# A nanobody against an Rrf2 family regulator

The target is an Rrf2 family transcriptional regulator from unclassified Spirochaetota.

Target sequence: MSLISTRSRYGLRFLIDLAENGRNGPVDLGSVATRQEISEQYLAKLTLPLKAAGIIRAARGAHGGYELAHSPEKIDLWTVVEVLEGRSSLLECTADPGVCARSSRCRTLPIWHGLDRTVRDYLAGISLAEAVGAAANDYSI

Starting nanobody (both chains numbered sequentially, with no antibody scheme): QVQLQESGGGLVQAGGSLRLSCAASGSSEEFVGMGWYRQAPGKQREFVAISNKFTELYAGSVKGRFTISRDNAKNTVYLQMNSLEPEDTAVYYCNVKLDGDRYWGQGTQVTVSA

Computed backbone of the complex, before any changes:
Amino acid sequence: MSLISTRSRYGLRFLIDLAENGRNGPVDLGSVATRQEISEQYLAKLTLPLKAAGIIRAARGAHGGYELAHSPEKIDLWTVVEVLEGRSSLLECTADPGVCARSSRCRTLPIWHGLDRTVRDYLAGISLAEAVGAAANDYSI
Amino acid sequence: QVQLQESGGGLVQAGGSLRLSCAASGSSEEFVGMGWYRQAPGKQREFVAISNKFTELYAGSVKGRFTISRDNAKNTVYLQMNSLEPEDTAVYYCNVKLDGDRYWGQGTQVTVSA
């Protein structure tokens, strides 16, 4: 099982693109799809949970598009991943004790809870603004 | 309840160095992220550096010149600023993250003269 799926990886690239390209108004999905090399249909699927969670909002009218609902400094990466993965835990056994409670793995559950908490804290310590700022120099060479 | 005290700002000539400190108090829980933003006159506040216990991230404009570090026993984050340029002139704000919340200091002025 992958801890972080393409939903989170592509969703984060989408949000970074909105932060960088949305300074002058809403950003259309077609332009994000081109810049990020992600299918527009896949981006459209990602907008549903992000909009429901209040991370982005749709612009109305003929020009359409999306924008961040909050400043990037107010959006932490754990919230983004949690929303896009559709769960509050990245490990099956920490998400559903019933799955793991009967499988001889009860003795190791504290270890997996510790790992799960560590991943959450790592991501919660970084905002979208910081991700945008750090990413800007990785592709300048 | 969380209180932040920045210090270490001031006036320095281009090429010089300053070290900023931010002491956080008022929480028994560990901060998951500590760092710095800055706001120059007429500009929006921008990210400078953040430390989340395992990694340090820097804005491209300061990478290689600024170094962030933490003293977890004192709940204090530091920003060592070397090779300062006039474009680094700004109010620098400490930022800390705890329990899904963000806290900001009052700011400390850094002025870099040509």

All structures, and all verdicts on whether a change strengthens, weakens or maintains binding, come from computation rather than measurement.

## CDR2 and its neighbours

The first candidate, I50Y/N52Y in the binder's CDR2, is predicted to be very harmful. Y50 keeps the original contact with target E130 and adds a hydrogen bond to the G125 backbone, while Y52 bonds to the backbone of target D121 as well as Y122. However, binder V32 loses its packing on target D121, A124 and G125, perhaps displaced by the bulky rings. The starting sequence remains the working design.

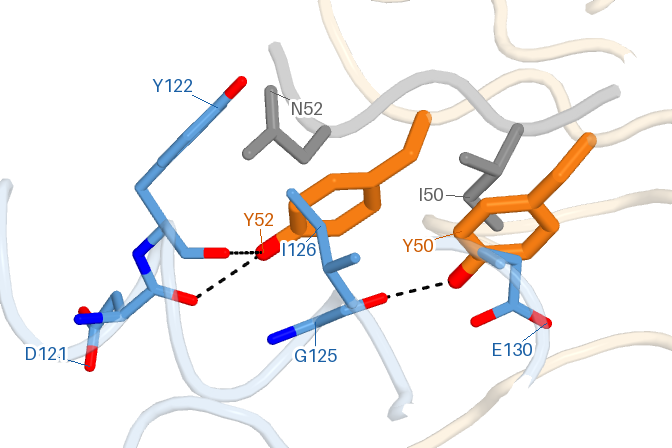
I50Y/N52Y near target D121, Y122, G125, I126 and E130, with old side chains gray, new ones orange and target residues blue. Here and below, any dashes link polar atoms that lie close in one sampled model; some don't hold up in repeat predictions, and the text doesn't count them.

With G33R/T55S, the modelled interface deteriorates sharply, and no reliable binding pose emerges. Binder G33 in CDR1 only grazes target G125, while T55 in CDR2 rests on target Y122. Arginine may not fit where glycine sat, and serine lacks threonine's methyl group, but either could be responsible.

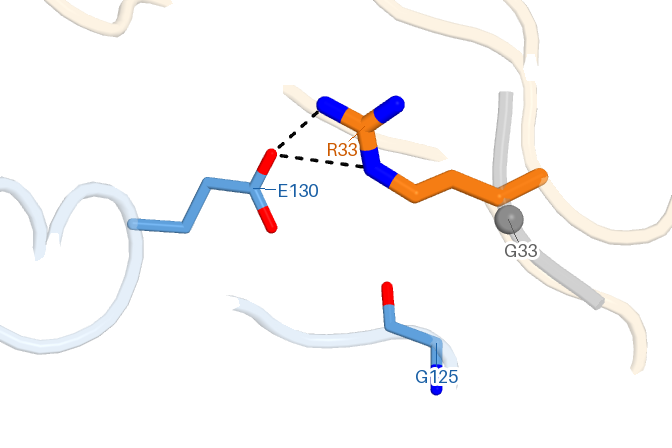
G33R beside target G125 and E130.

F54Y/Y58I, both in CDR2, is also predicted to be very harmful. Y54 retains the phenylalanine's packing on target T118 and Y122 and reaches D121, while position 58 stays marginal near target G133 and A134. Despite new polar contacts elsewhere, binder V32 again comes off the target, a possible cause of the decline.

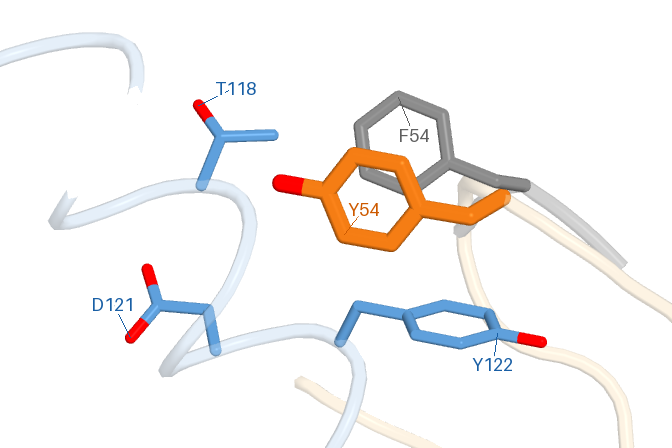
F54Y with target T118, D121 and Y122.

The modelled interface improves with N52A/R102Q. Alanine gives up the hydrogen bond to the target Y122 backbone and packs only on I126. In CDR3, glutamine keeps the bond to the target E73 backbone but leaves K74, and binder K53 gains contact with Y122. These contacts do not readily explain the gain, though removing a positive charge beside target K74 may help. This becomes the working design.

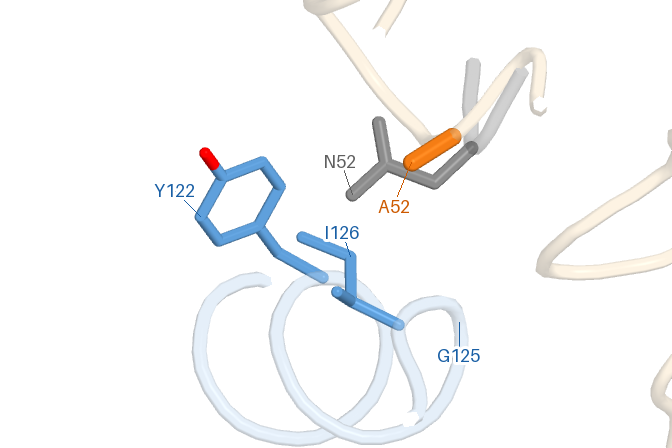
N52A with target Y122, G125 and I126.

Adding F54G/L57N is predicted to be very harmful. Glycine removes the ring that lay on target T118 and Y122, and polar asparagine only brushes I126 and A134, where leucine packed. A new salt bridge from binder K53 to target D121 apparently cannot replace this hydrophobic contact. The working design keeps F54 and L57.

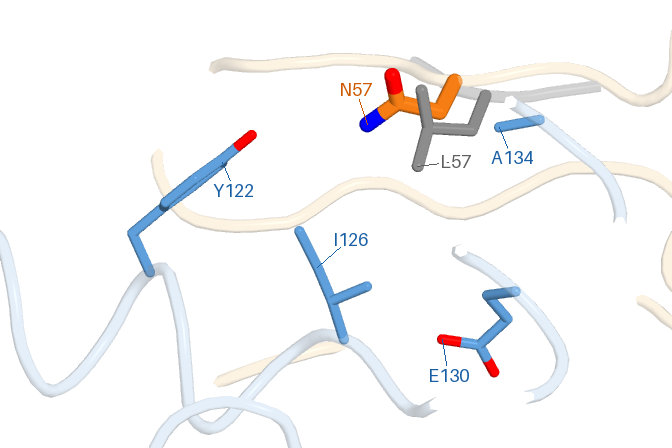
L57N near target Y122, I126, E130 and A134.

A52N/T55I/Q102P is predicted to be helpful. The restored N52 recovers its bond to the target Y122 backbone and its packing on Y122 and G125. I55 offers that tyrosine a more hydrophobic partner than threonine did. Proline gives up the bond to target E73, but binder W104 now packs there, and binder K97 extends to target I126 and S127. No single substitution can be credited, and all three enter the working design.

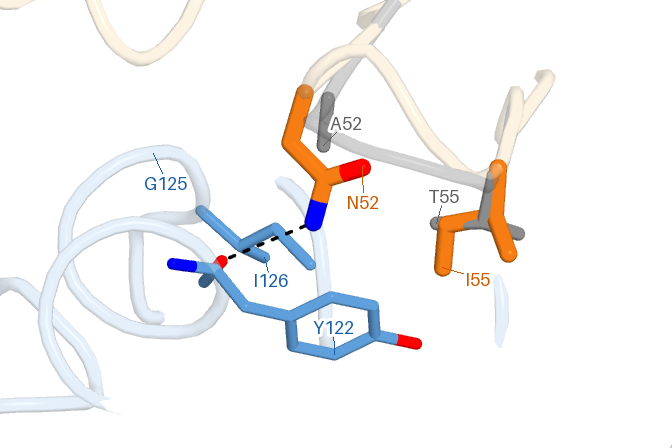
A52N/T55I with target Y122, G125 and I126.

With F54N/E56T, the modelled interface deteriorates. Asparagine makes no lasting contact where phenylalanine covered target T118 and Y122, and binder N52 and L57 lose some packing too. Position 56 has no stable target contact before or after, so the missing ring is the likelier cause.

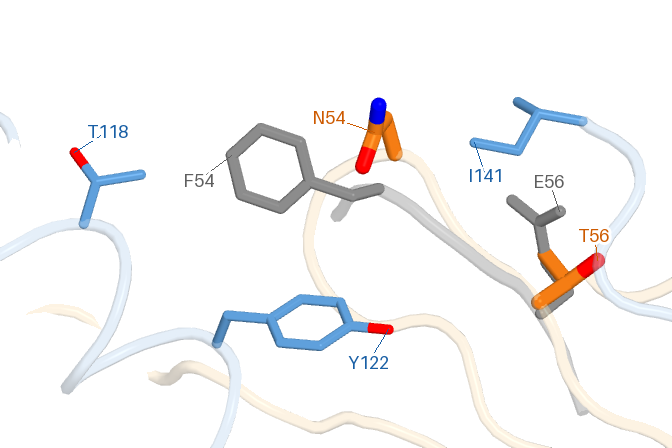
F54N/E56T with target T118, Y122 and I141.

I50K/N52R is predicted to be very harmful, leaving no dependable pose. Lysine might seem a natural partner for target E130, which I50 packs against, but binder K97 already pairs with that glutamate. Long, positive side chains may also be hard to accommodate where compact N52 meets target Y122, G125 and I126.

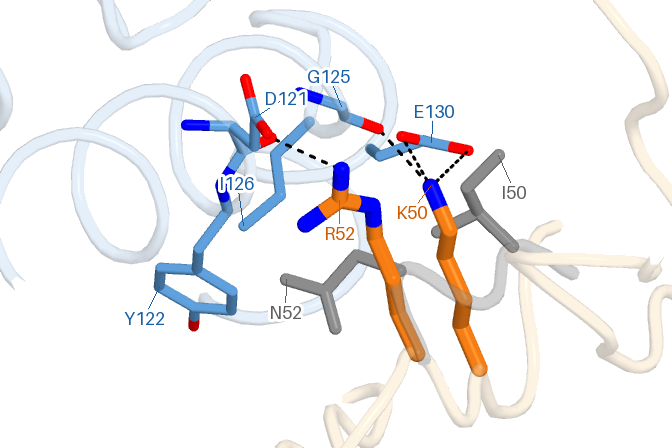
I50K/N52R near target D121, Y122, G125, I126 and E130.

## CDR1, CDR2 and the edge of the site

The modelled interface deteriorates markedly with S28I/G33A/P102Q. Position 28 in CDR1 stays clear of the target, A33 only skims target G125 as glycine did, and Q102 regains its bond to the E73 backbone. Binder F31 gains packing on target T118 and Y122 while V32 leaves A124 and G125, suggesting an unfavorable rearrangement of CDR1.

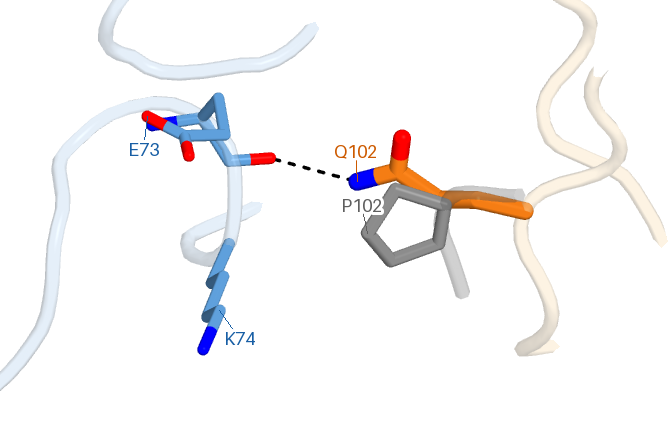
P102Q beside target E73 and K74.

I55R/L57Y/Y58W is predicted to be very harmful, and the binder cannot be placed with confidence. All three CDR2 side chains grow. A charge replaces the isoleucine on target Y122, and a ring replaces the leucine on I126 and A134, plausibly disrupting the hydrophobic fit.

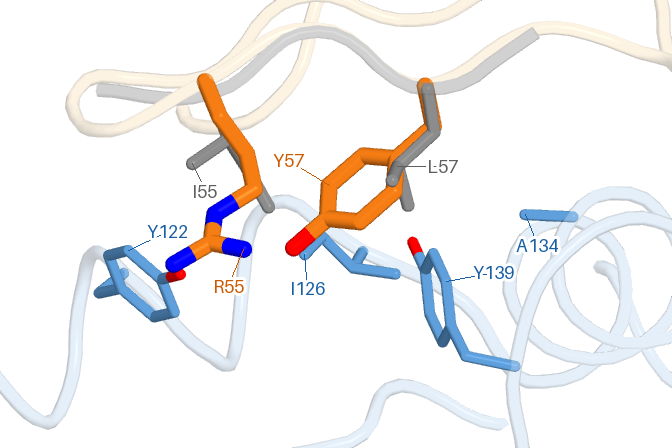
I55R/L57Y laid onto the earlier design's pose, with target Y122, I126, A134 and Y139.

For F54Y/E56D/P102Q, the predicted effect is harmful. Y54 packs on target T118 and Y122 as phenylalanine did, position 56 still has no lasting contact, and Q102 bonds to the target E73 backbone. Binder Y37 loses target A129 and binder K97 loses I126, modest changes that only partly explain the result.

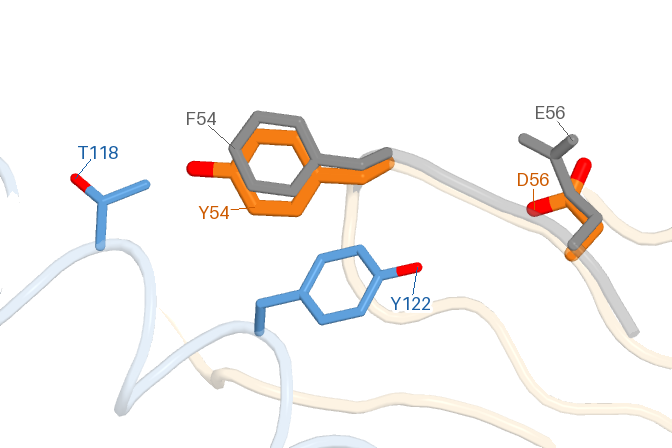
F54Y/E56D with target T118 and Y122.

G33N/Y58F/A59F makes the modelled interface deteriorate steeply. N33 now packs on target G125, F59 in CDR2 packs on G133, and position 58 remains peripheral. Meanwhile binder V32 loses target D121, A124 and G125. As with G33A, a side chain at 33 may be unsettling its neighbour, although neither substitution is tested alone.

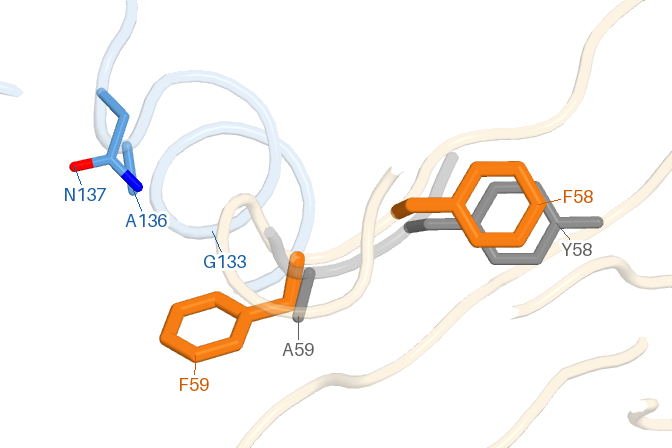
Y58F/A59F near target G133, A136 and N137.

## CDR1, CDR3 and the target helix around D121

V32D/G100N is predicted to be harmful. Aspartate has no stable contact where valine lay against target D121, A124 and G125, plausibly because D121 repels it. In CDR3, N100 packs on target A124, which glycine hardly reached, but binder N52 loses its bond to the Y122 backbone and binder Y37 loses packing on E73 and E130.

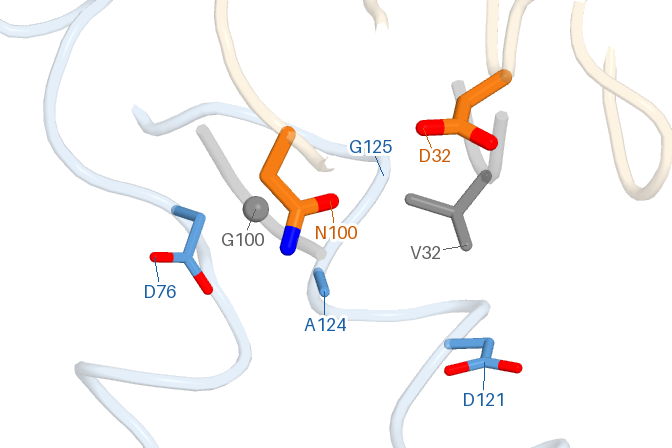
V32D/G100N with target D76, D121, A124 and G125.

With V32R/P102N, the modelled interface deteriorates greatly. Arginine forms a salt bridge with target D121 but abandons A124 and G125, while N102, like proline, scarcely meets target E73. Since neither charge at 32 fares well, the helix surface seems to suit a small nonpolar side chain.

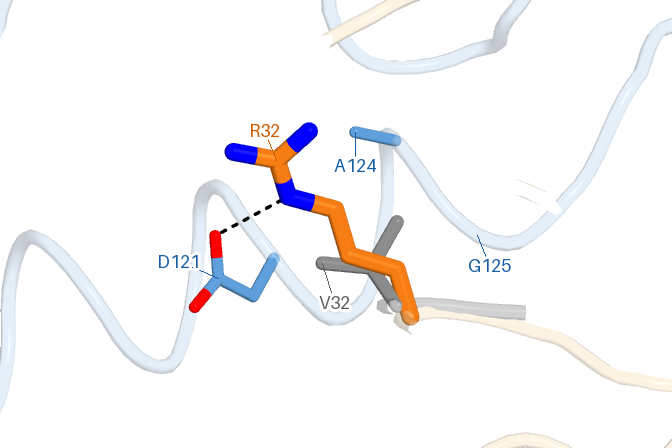
V32R with target D121, A124 and G125.

## The CDR2 contact surface and CDR3

F54I/L57N/G100P is predicted to be very harmful and yields no trustworthy pose. Isoleucine is hydrophobic but lacks the flat ring that meets target Y122, and asparagine again replaces the leucine on I126 and A134. Proline could also constrain CDR3 near target D76 and A124.

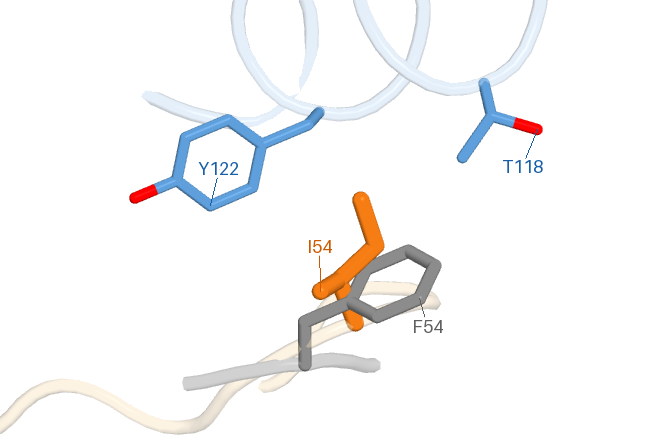
F54I beside target T118 and Y122.

The modelled interface deteriorates with F54Y/P102Q, as it did when E56D accompanied them, so E56D is not needed for the decline. Y54 keeps its packing on target T118 and Y122, and Q102 bonds to the E73 backbone. However, binder K97 loses target I126 and S127, and W104 loses E73. Those contacts arrived with P102, hinting that proline helps position its neighbours, though the tyrosine's hydroxyl could also be at fault.

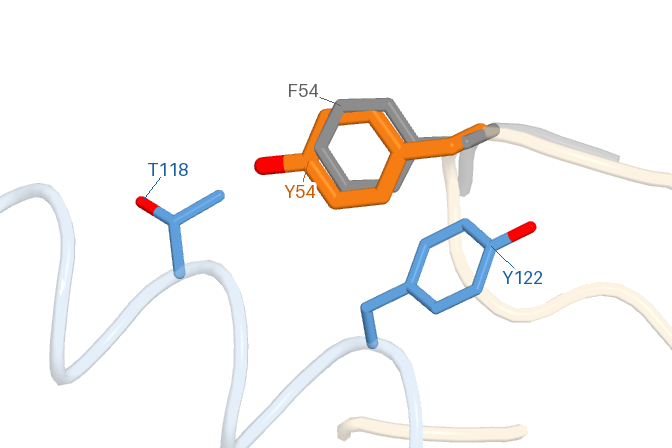
F54Y with target T118 and Y122.

I50W/I55T/P102V is predicted to be very harmful, with no reliable pose. Tryptophan puts a large ring where isoleucine meets target E130, threonine makes the contact with Y122 more polar, and valine replaces the proline near E73 and K74. Earlier designs hold a pose with T55, so crowding at 50 is a likelier suspect.

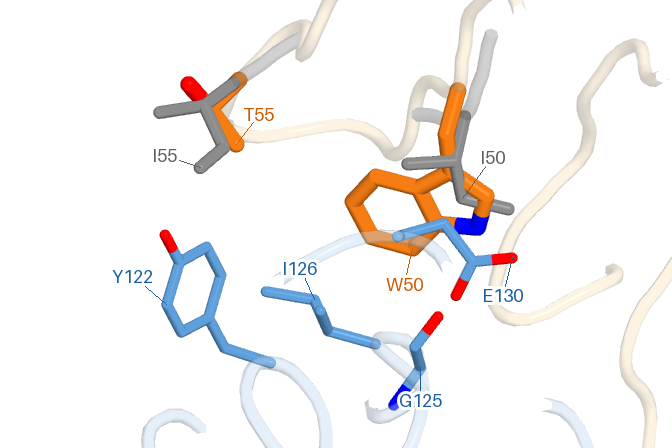
I50W/I55T near target Y122, G125, I126 and E130.

With I50Y/L57I/K97N, the modelled interface deteriorates severely and the pose is again uncertain. Short, neutral asparagine cannot reproduce the salt bridge from binder K97 to target E130, and may not span G125, I126 and S127. A ring at 50 and a differently branched side chain at 57 could add to the damage.

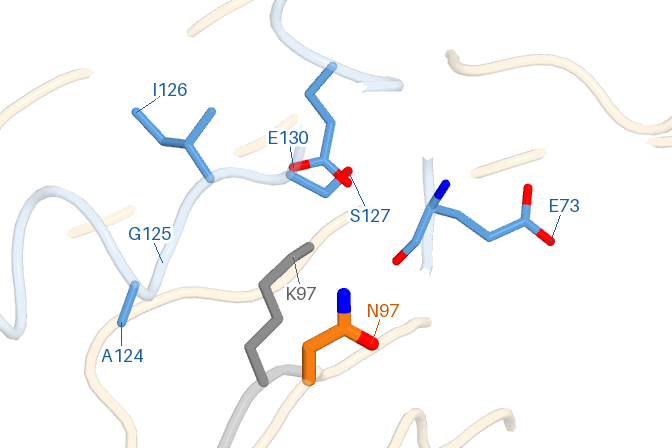
K97N laid onto the earlier design's pose, with target E73, A124, G125, I126, S127 and E130.

## What the target wants from a binder

The best design overall is the working design reached with A52N/T55I/Q102P. It differs from the start only by T55I/R102P, and its modelled interface is greatly improved and confidently placed.

Final sequence: QVQLQESGGGLVQAGGSLRLSCAASGSSEEFVGMGWYRQAPGKQREFVAISNKFIELYAGSVKGRFTISRDNAKNTVYLQMNSLEPEDTAVYYCNVKLDGDPYWGQGTQVTVSA

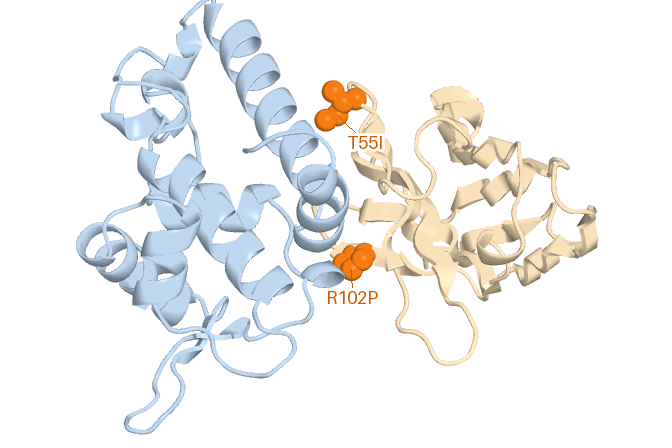
The whole final complex, with the target pale blue, the binder pale orange and the side chains that differ from the start as orange spheres.

The predictions favor close, largely nonpolar packing along the target from T118 to A134. Binder V32 supplies a small hydrophobic side chain against D121, A124 and G125. In CDR2, F54 lays a ring on target T118 and Y122, I55 adds to the cover on Y122, and L57 meets I126 and A134. Position 52 appears to need a compact residue: asparagine bonds to the target Y122 backbone, and alanine is tolerated.

Around target E130, the predictions favor keeping binder I50, the framework aromatics Y37 and F47, and the long, positive K97. The final model also has salt bridges from binder R45, K63 and D99 to target E73, D138 and R120, respectively. Position 102 does not appear to need a hydrogen bond, and proline there accompanies packing of binder W104 on target E73.

The predictions argue against bulky or positive replacements at binder positions 50 and 52, any added side chain at 33, a charge at 32, and replacing F54 or L57. Every candidate combines substitutions, so these preferences are inferred from recurring patterns. In these models, a new hydrogen bond or salt bridge seldom makes up for lost packing.